The starting design was an 87-residue helical minibinder set against a CBS domain-containing protein from Pseudomonadota. All structures and binding effects described here were computed, not measured.

Target: MTSNYHPLPAQNLTGTVRIFQAPAPEHVVLESPALDVMTNFRQVNAAITAPNVAMELANAYMMQHGVRSLFVVNQDHTLIGLITASDILGEKPLRFIQERRVKHNEILVSDIMTPLNNLEAIAIEEVARAKVGDVVSSLRESGRQHALVIEKGVNDIPPTICGIFSLTQIEKQLGTTIIPTEVAKTFAEIEARLAAS

Starting binder: MRRRYSREERRLLRRLYRAFRRYGRRIYDPYRRQPFDTAWDELAYILALLADPGLPDAYEKFQEIKRLARRYGEEYIDEILDFIRSL

Backbone model:
Amino acid sequence: MTSNYHPLPAQNLTGTVRIFQAPAPEHVVLESPALDVMTNFRQVNAAITAPNVAMELANAYMMQHGVRSLFVVNQDHTLIGLITASDILGEKPLRFIQERRVKHNEILVSDIMTPLNNLEAIAIEEVARAKVGDVVSSLRESGRQHALVIEKGVNDIPPTICGIFSLTQIEKQLGTTIIPTEVAKTFAEIEARLAAS
Amino acid sequence: MRRRYSREERRLLRRLYRAFRRYGRRIYDPYRRQPFDTAWDELAYILALLADPGLPDAYEKFQEIKRLARRYGEEYIDEILDFIRSL
Repeated sequence: MTSNYHPLPAQNLTGTVRIFQAPAPEHVVLESPALDVMTNFRQVNAAITAPNVAMELANAYMMQHGVRSLFVVNQDHTLIGLITASDILGEKPLRFIQERRVKHNEILVSDIMTPLNNLEAIAIEEVARAKVGDVVSSLRESGRQHALVIEKGVNDIPPTICGIFSLTQIEKQLGTTIIPTEVAKTFAEIEARLAAS
Repeated sequence: MRRRYSREERRLLRRLYRAFRRYGRRIYDPYRRQPFDTAWDELAYILALLADPGLPDAYEKFQEIKRLARRYGEEYIDEILDFIRSL
């Protein structure tokens, strides 16, 4: 059978070869539109996990991929919760171990996650009118590291999470502020000593 | 019987002790890039690793000292340090 397609010529890779990396997000100011600091799930896939994944594996996934949150979905890909680095690296696992008498490596994502009925989100229409400063104020007032963004359903289309704000990402796009350098250096030194052990 | 800690676990406890001594009562750093948001979260994480079913009441002790530290502020830092040393 004659094919209309032909193999492309290929070449061996020699010397130094780089992998393209997308440019860092642009710098913003507090008066910039809030959308400029939203991670848009129409452009970037949300990081996801399953409820029966080991918590330690979810943490490793977050560290490996440079994310601080995972959406927890069931087999039909509907949202059932959110698990964050703060959930895993805070007091929830300690409380869970004492209450359930299990080992740290036996804890599942579903044991630590924030379930859907405890999640809050900002309507995309509010985000569209907001500034970066408004989002920062919301995150600091609530004490949260993340804020979800939701599109209302239309007719038979269910409500959909369309974006997320990360305080850490927003602060990077604003540039470093007045945080004392000694605090940052001290924690960096602690991390370096752990890595060297 | 008193709990024995591995070499790595003792290193973690010494790091935690130093972090609390320096920053434990006033850690409000929203720009931290470390895995932990506060020294309290680091204490809870280390306790969770050490608490593997054989360290009873670790969470209750954590909650008690956290509540007292919140009530008494800076003057309670020595009790927090003594608690960490006792682990």

The binder's second and third helices covered target residues L89 to Q98. Binder D37 and K66 formed salt bridges with target R68 and E91, respectively. Below, residues belong to the binder unless assigned to the target.

Bearing R32->T + Y59->F, the binder was predicted to bind less strongly than the start, the current lead. Loop residue R32 had no steady contact, whereas Y59, in the third helix, lay against target L94, R95 and Q98. Phenylalanine keeps the ring without its hydroxyl, but no reliable pose emerged to show whether that mattered.

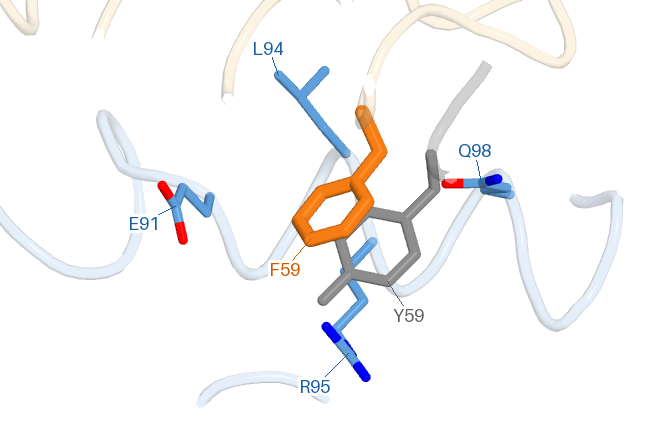
Y59->F near target E91, L94, R95 and Q98, with the old side chain gray, the new one orange and target residues blue. Throughout, dashed lines are the polar contacts of just the one model drawn; the discussion ignores those that don't recur across predictions.

The modelled grip of R33->K + F36->Y loosened. Of these loop residues, only F36 had held a steady contact, with target L89. A hydroxyl may suit that greasy neighbour poorly, though the variant's placement was uncertain.

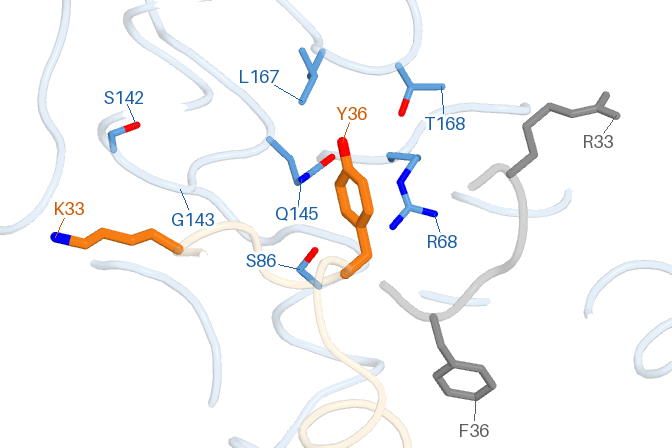
F36->Y and R33->K on the earlier pose, near target R68, S86 and Q145.

Next to the current lead, D29->G + Q34->Y + A48->M + D52->Y was predicted to bind worse. In the second helix, A48 had touched target P93 and L94, and D52 target K103. Both grew bulkier, while glycine could have weakened the first helix. Without a dependable pose, the cause stayed open.

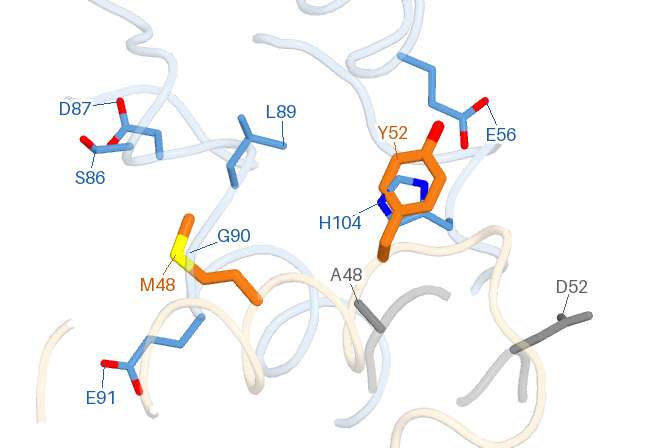
A48->M and D52->Y on the earlier pose, near target E56, L89 and H104.

According to the prediction, D41->M + A44->N made the binder worse at holding the target. These second-helix positions had rested on target G90 and E91, respectively. Larger side chains may have crowded that close approach, but the complex was not modelled with confidence.

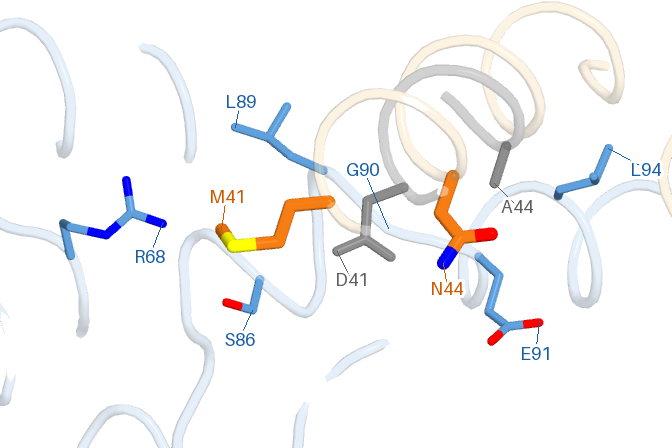
A44->N and D41->M on the earlier pose, near target G90, E91 and L94.

The combination E42->A + A44->L + D57->E + A58->G impaired predicted binding and gave no trustworthy pose. Position 44 again gained bulk beside target E91, and A58, which had grazed target L94 and Q98, became a helix-weakening glycine. Either could have contributed.

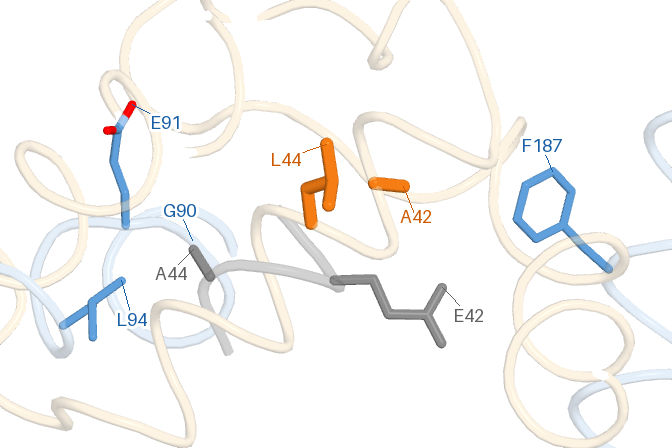
A44->L and E42->A on the earlier pose, near target E91, L94 and F187.

For L12->M + Y23->V + D41->L + Y45->L, computed affinity was compromised. The design gave up the Y45 ring that had met target L89 and the carboxylate beside target G90; Y23 had only brushed target T186 and F187. Its position was too uncertain to assign a cause.

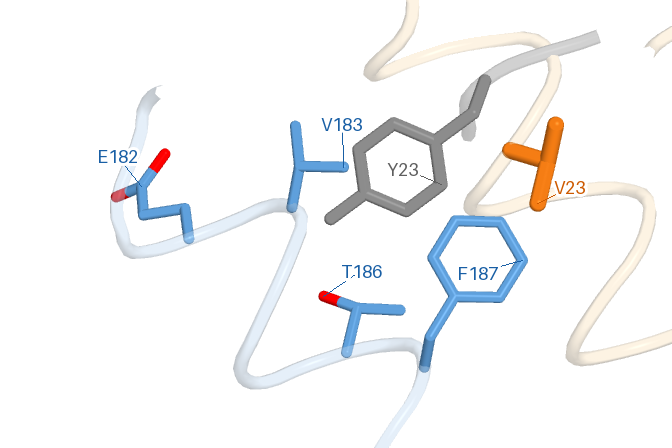
Y23->V on the earlier pose, near target V183, T186 and F187.

With R15->K + K66->Y, the binder was expected to bind less strongly, and no firm pose was found. R15 had no steady contact, but tyrosine could not reproduce the K66 salt bridge to target E91, a plausible cost. The start remained the current lead.

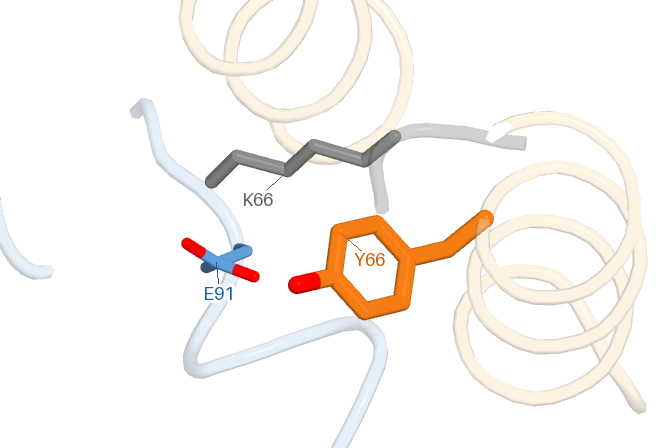
K66->Y on the earlier pose, near target E91.

The predicted grip of S6->T + P30->R tightened greatly, and this design became the current lead. It adopted a different pose, in which R30 formed a salt bridge with target E56, where proline had made no steady contact. Removing proline may also have relaxed the first helix. Position 6 stayed out of the interface, which pointed to R30, although neither substitution was tested alone.

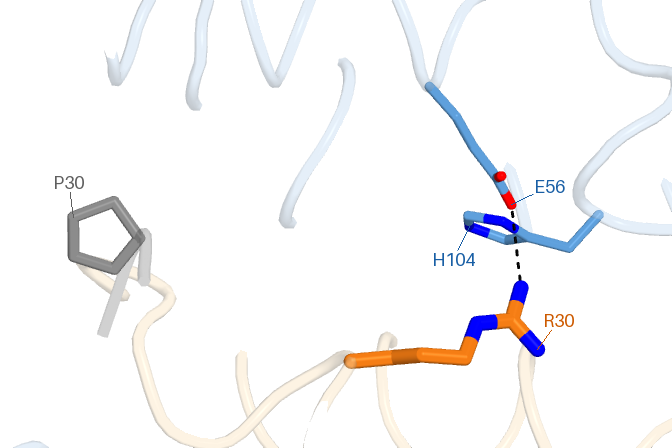
P30->R near target E56 and H104, with the old binder laid onto the new pose.

Compared with the current lead, A44->G + A48->F bound better in the model and was carried forward. A48 had reached only target L94, whereas F48 met target M55, P93, L94, I97 and H104 and made a backbone hydrogen bond to the last. The ring appeared to fill a largely hydrophobic pocket. G44 gave up packing on target E91, perhaps permitting a closer fit. As the pose shifted, D41 replaced D37 as hydrogen-bond partner to target S86.

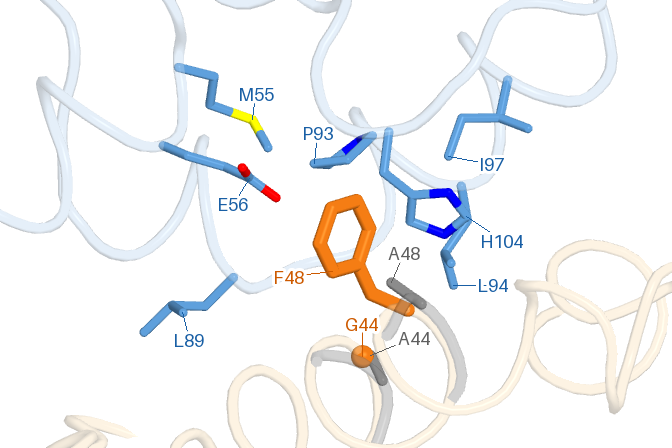
A48->F and A44->G near target M55, P93, L94, I97 and H104.

By the prediction, R32->L + F48->A left the binder far worse at holding the target. Position 32 had no steady contact either way, while A48 kept only target L94 from the pocket. This supported the importance of the ring, without strictly isolating it.

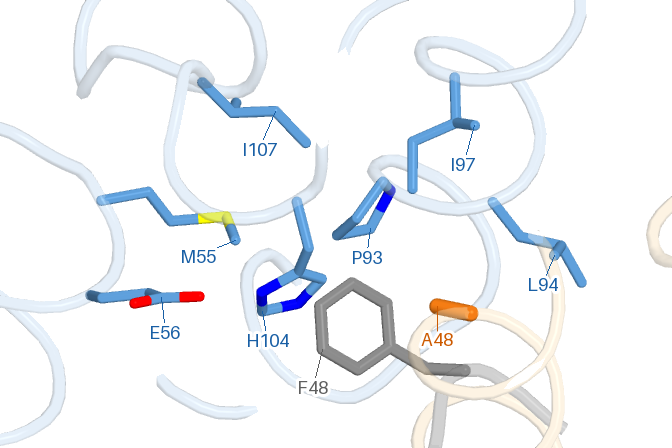
F48->A near target M55, P93, L94, I97, H104 and I107.

The pair Y28->F + E42->L severely impaired modelled binding. Both positions, previously without steady contacts, now touched target F187, and F28 also reached target E191. However, the pose shifted, separating Q34 from target N59 and L89, and P35 from target M63. The new hydrophobic contacts seemed a poor trade for those of the loop.

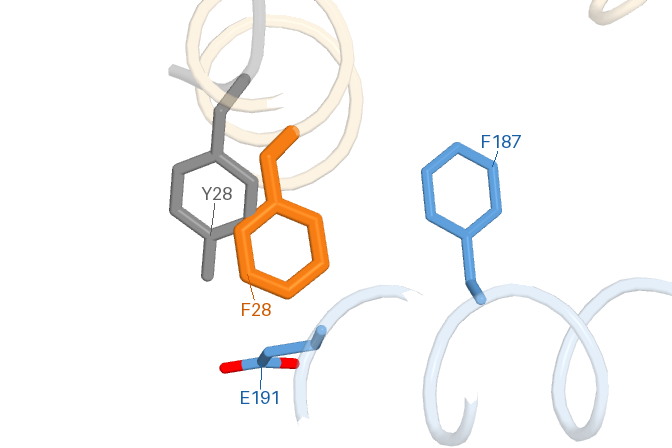
Y28->F near target F187 and E191, with the old binder laid onto the new pose.

For L47->D + E60->R, predicted affinity fell sharply, with no credible pose. L47, in the second helix, had leaned on target L94, while E60 had scarcely reached target Q98. Placing a carboxylate against leucine, near acidic target E91, was the likelier penalty.

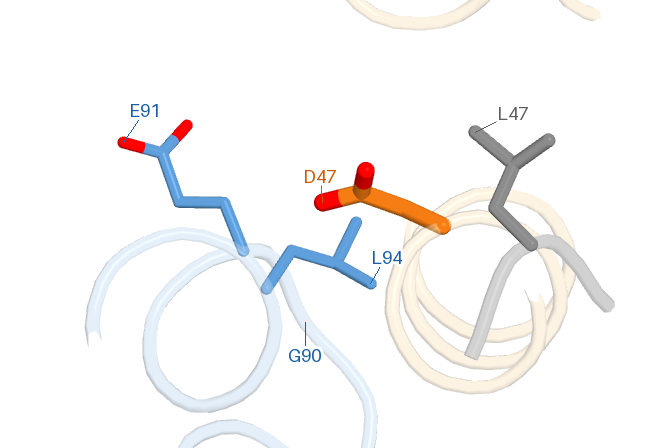
L47->D on the earlier pose, near target G90, E91 and L94.

Carrying Y28->N + A58->Y, the binder was computed to bind much less strongly. N28, like the tyrosine, had no steady contact, and Y58 only skimmed target L94, as alanine had. The pose shifted and Q63 gained a hydrogen bond to target E91. These contacts did not explain the decline.

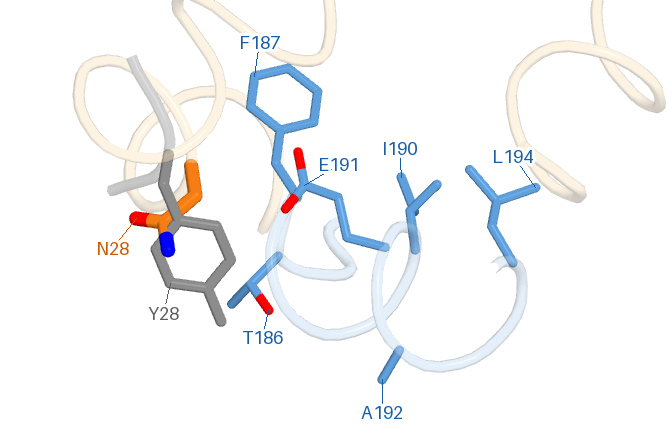
Y28->N near target T186, F187, I190 and E191.

The expected grip of W40->R + P53->E + K61->M + K66->R tightened, making it the current lead. R66 preserved the salt bridge to target E91 and R40 lay at that residue's edge, so positive charge may have suited this acidic spot. Positions 53 and 61 had no steady contacts. In the shifted pose, D37 regained target S86 and P35 met target L89, while L47 left target L94. No single substitution could be credited.

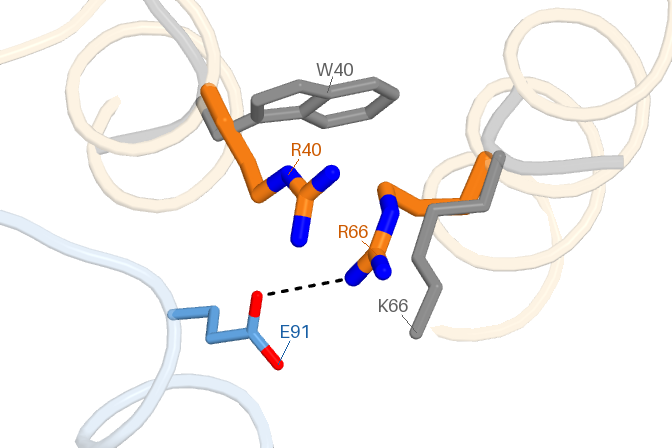
K66->R and W40->R near target E91, with the old binder laid onto the new pose.

Against the current lead, R3->V + R33->P + D37->L + F48->Y was predicted to bind far worse. L37 still touched target Q145 but lost the salt bridge to target R68 and the hydrogen bond to target S86. Y48 kept the pocket contacts except target H104. The pose shifted, and although R30 regained its bridge to target E56, P35 and D41 lost contacts. Removing the carboxylate at 37 was a likely, though unisolated, cause.

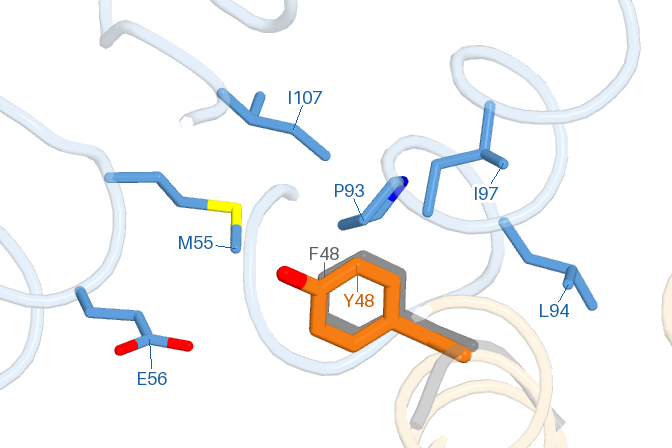
F48->Y near target M55, P93, L94, I97 and I107, with the old binder laid onto the new pose.

The best design overall carried S6->T + P30->R + W40->R + A44->G + A48->F + P53->E + K61->M + K66->R. It was predicted to bind far better than the start, through a confidently modelled interface.

Final binder: MRRRYTREERRLLRRLYRAFRRYGRRIYDRYRRQPFDTARDELGYILFLLADEGLPDAYEMFQEIRRLARRYGEEYIDEILDFIRSL

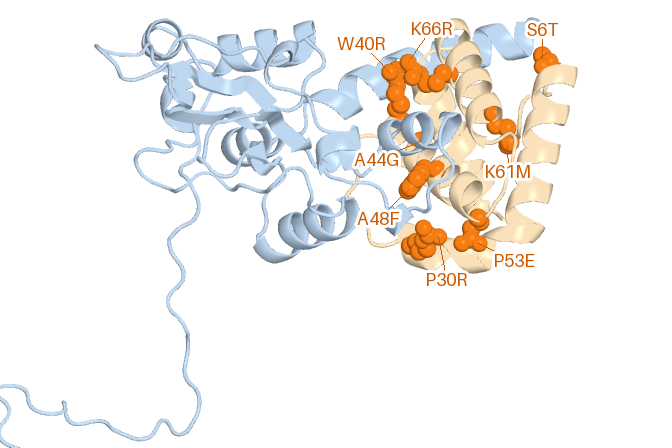
The final complex, with the target pale blue, the binder pale orange and side chains differing from the start as orange spheres.

The predictions favored a hydrophobic core with polar anchors. Phenylalanine at 48 filled the pocket of target M55, P93, L94, I97, H104 and I107. Aromatic F36 and Y45 covered target L89, and Y59 and F62 covered target L94. Around them, the target suited aspartate at 37 for its R68 and S86, a basic residue at 66 for its E91, and hydrogen bonds from Q34, D41 and D52. Arginine was favored at 30, where it finally rested on target H104 rather than bridging to target E56.

Although substitutions were always tested in groups, the predictions argued against shrinking F48, enlarging position 44, placing an acid at 47, removing the charges at 37 or 66, and pursuing target F187 at the expense of the loop contacts.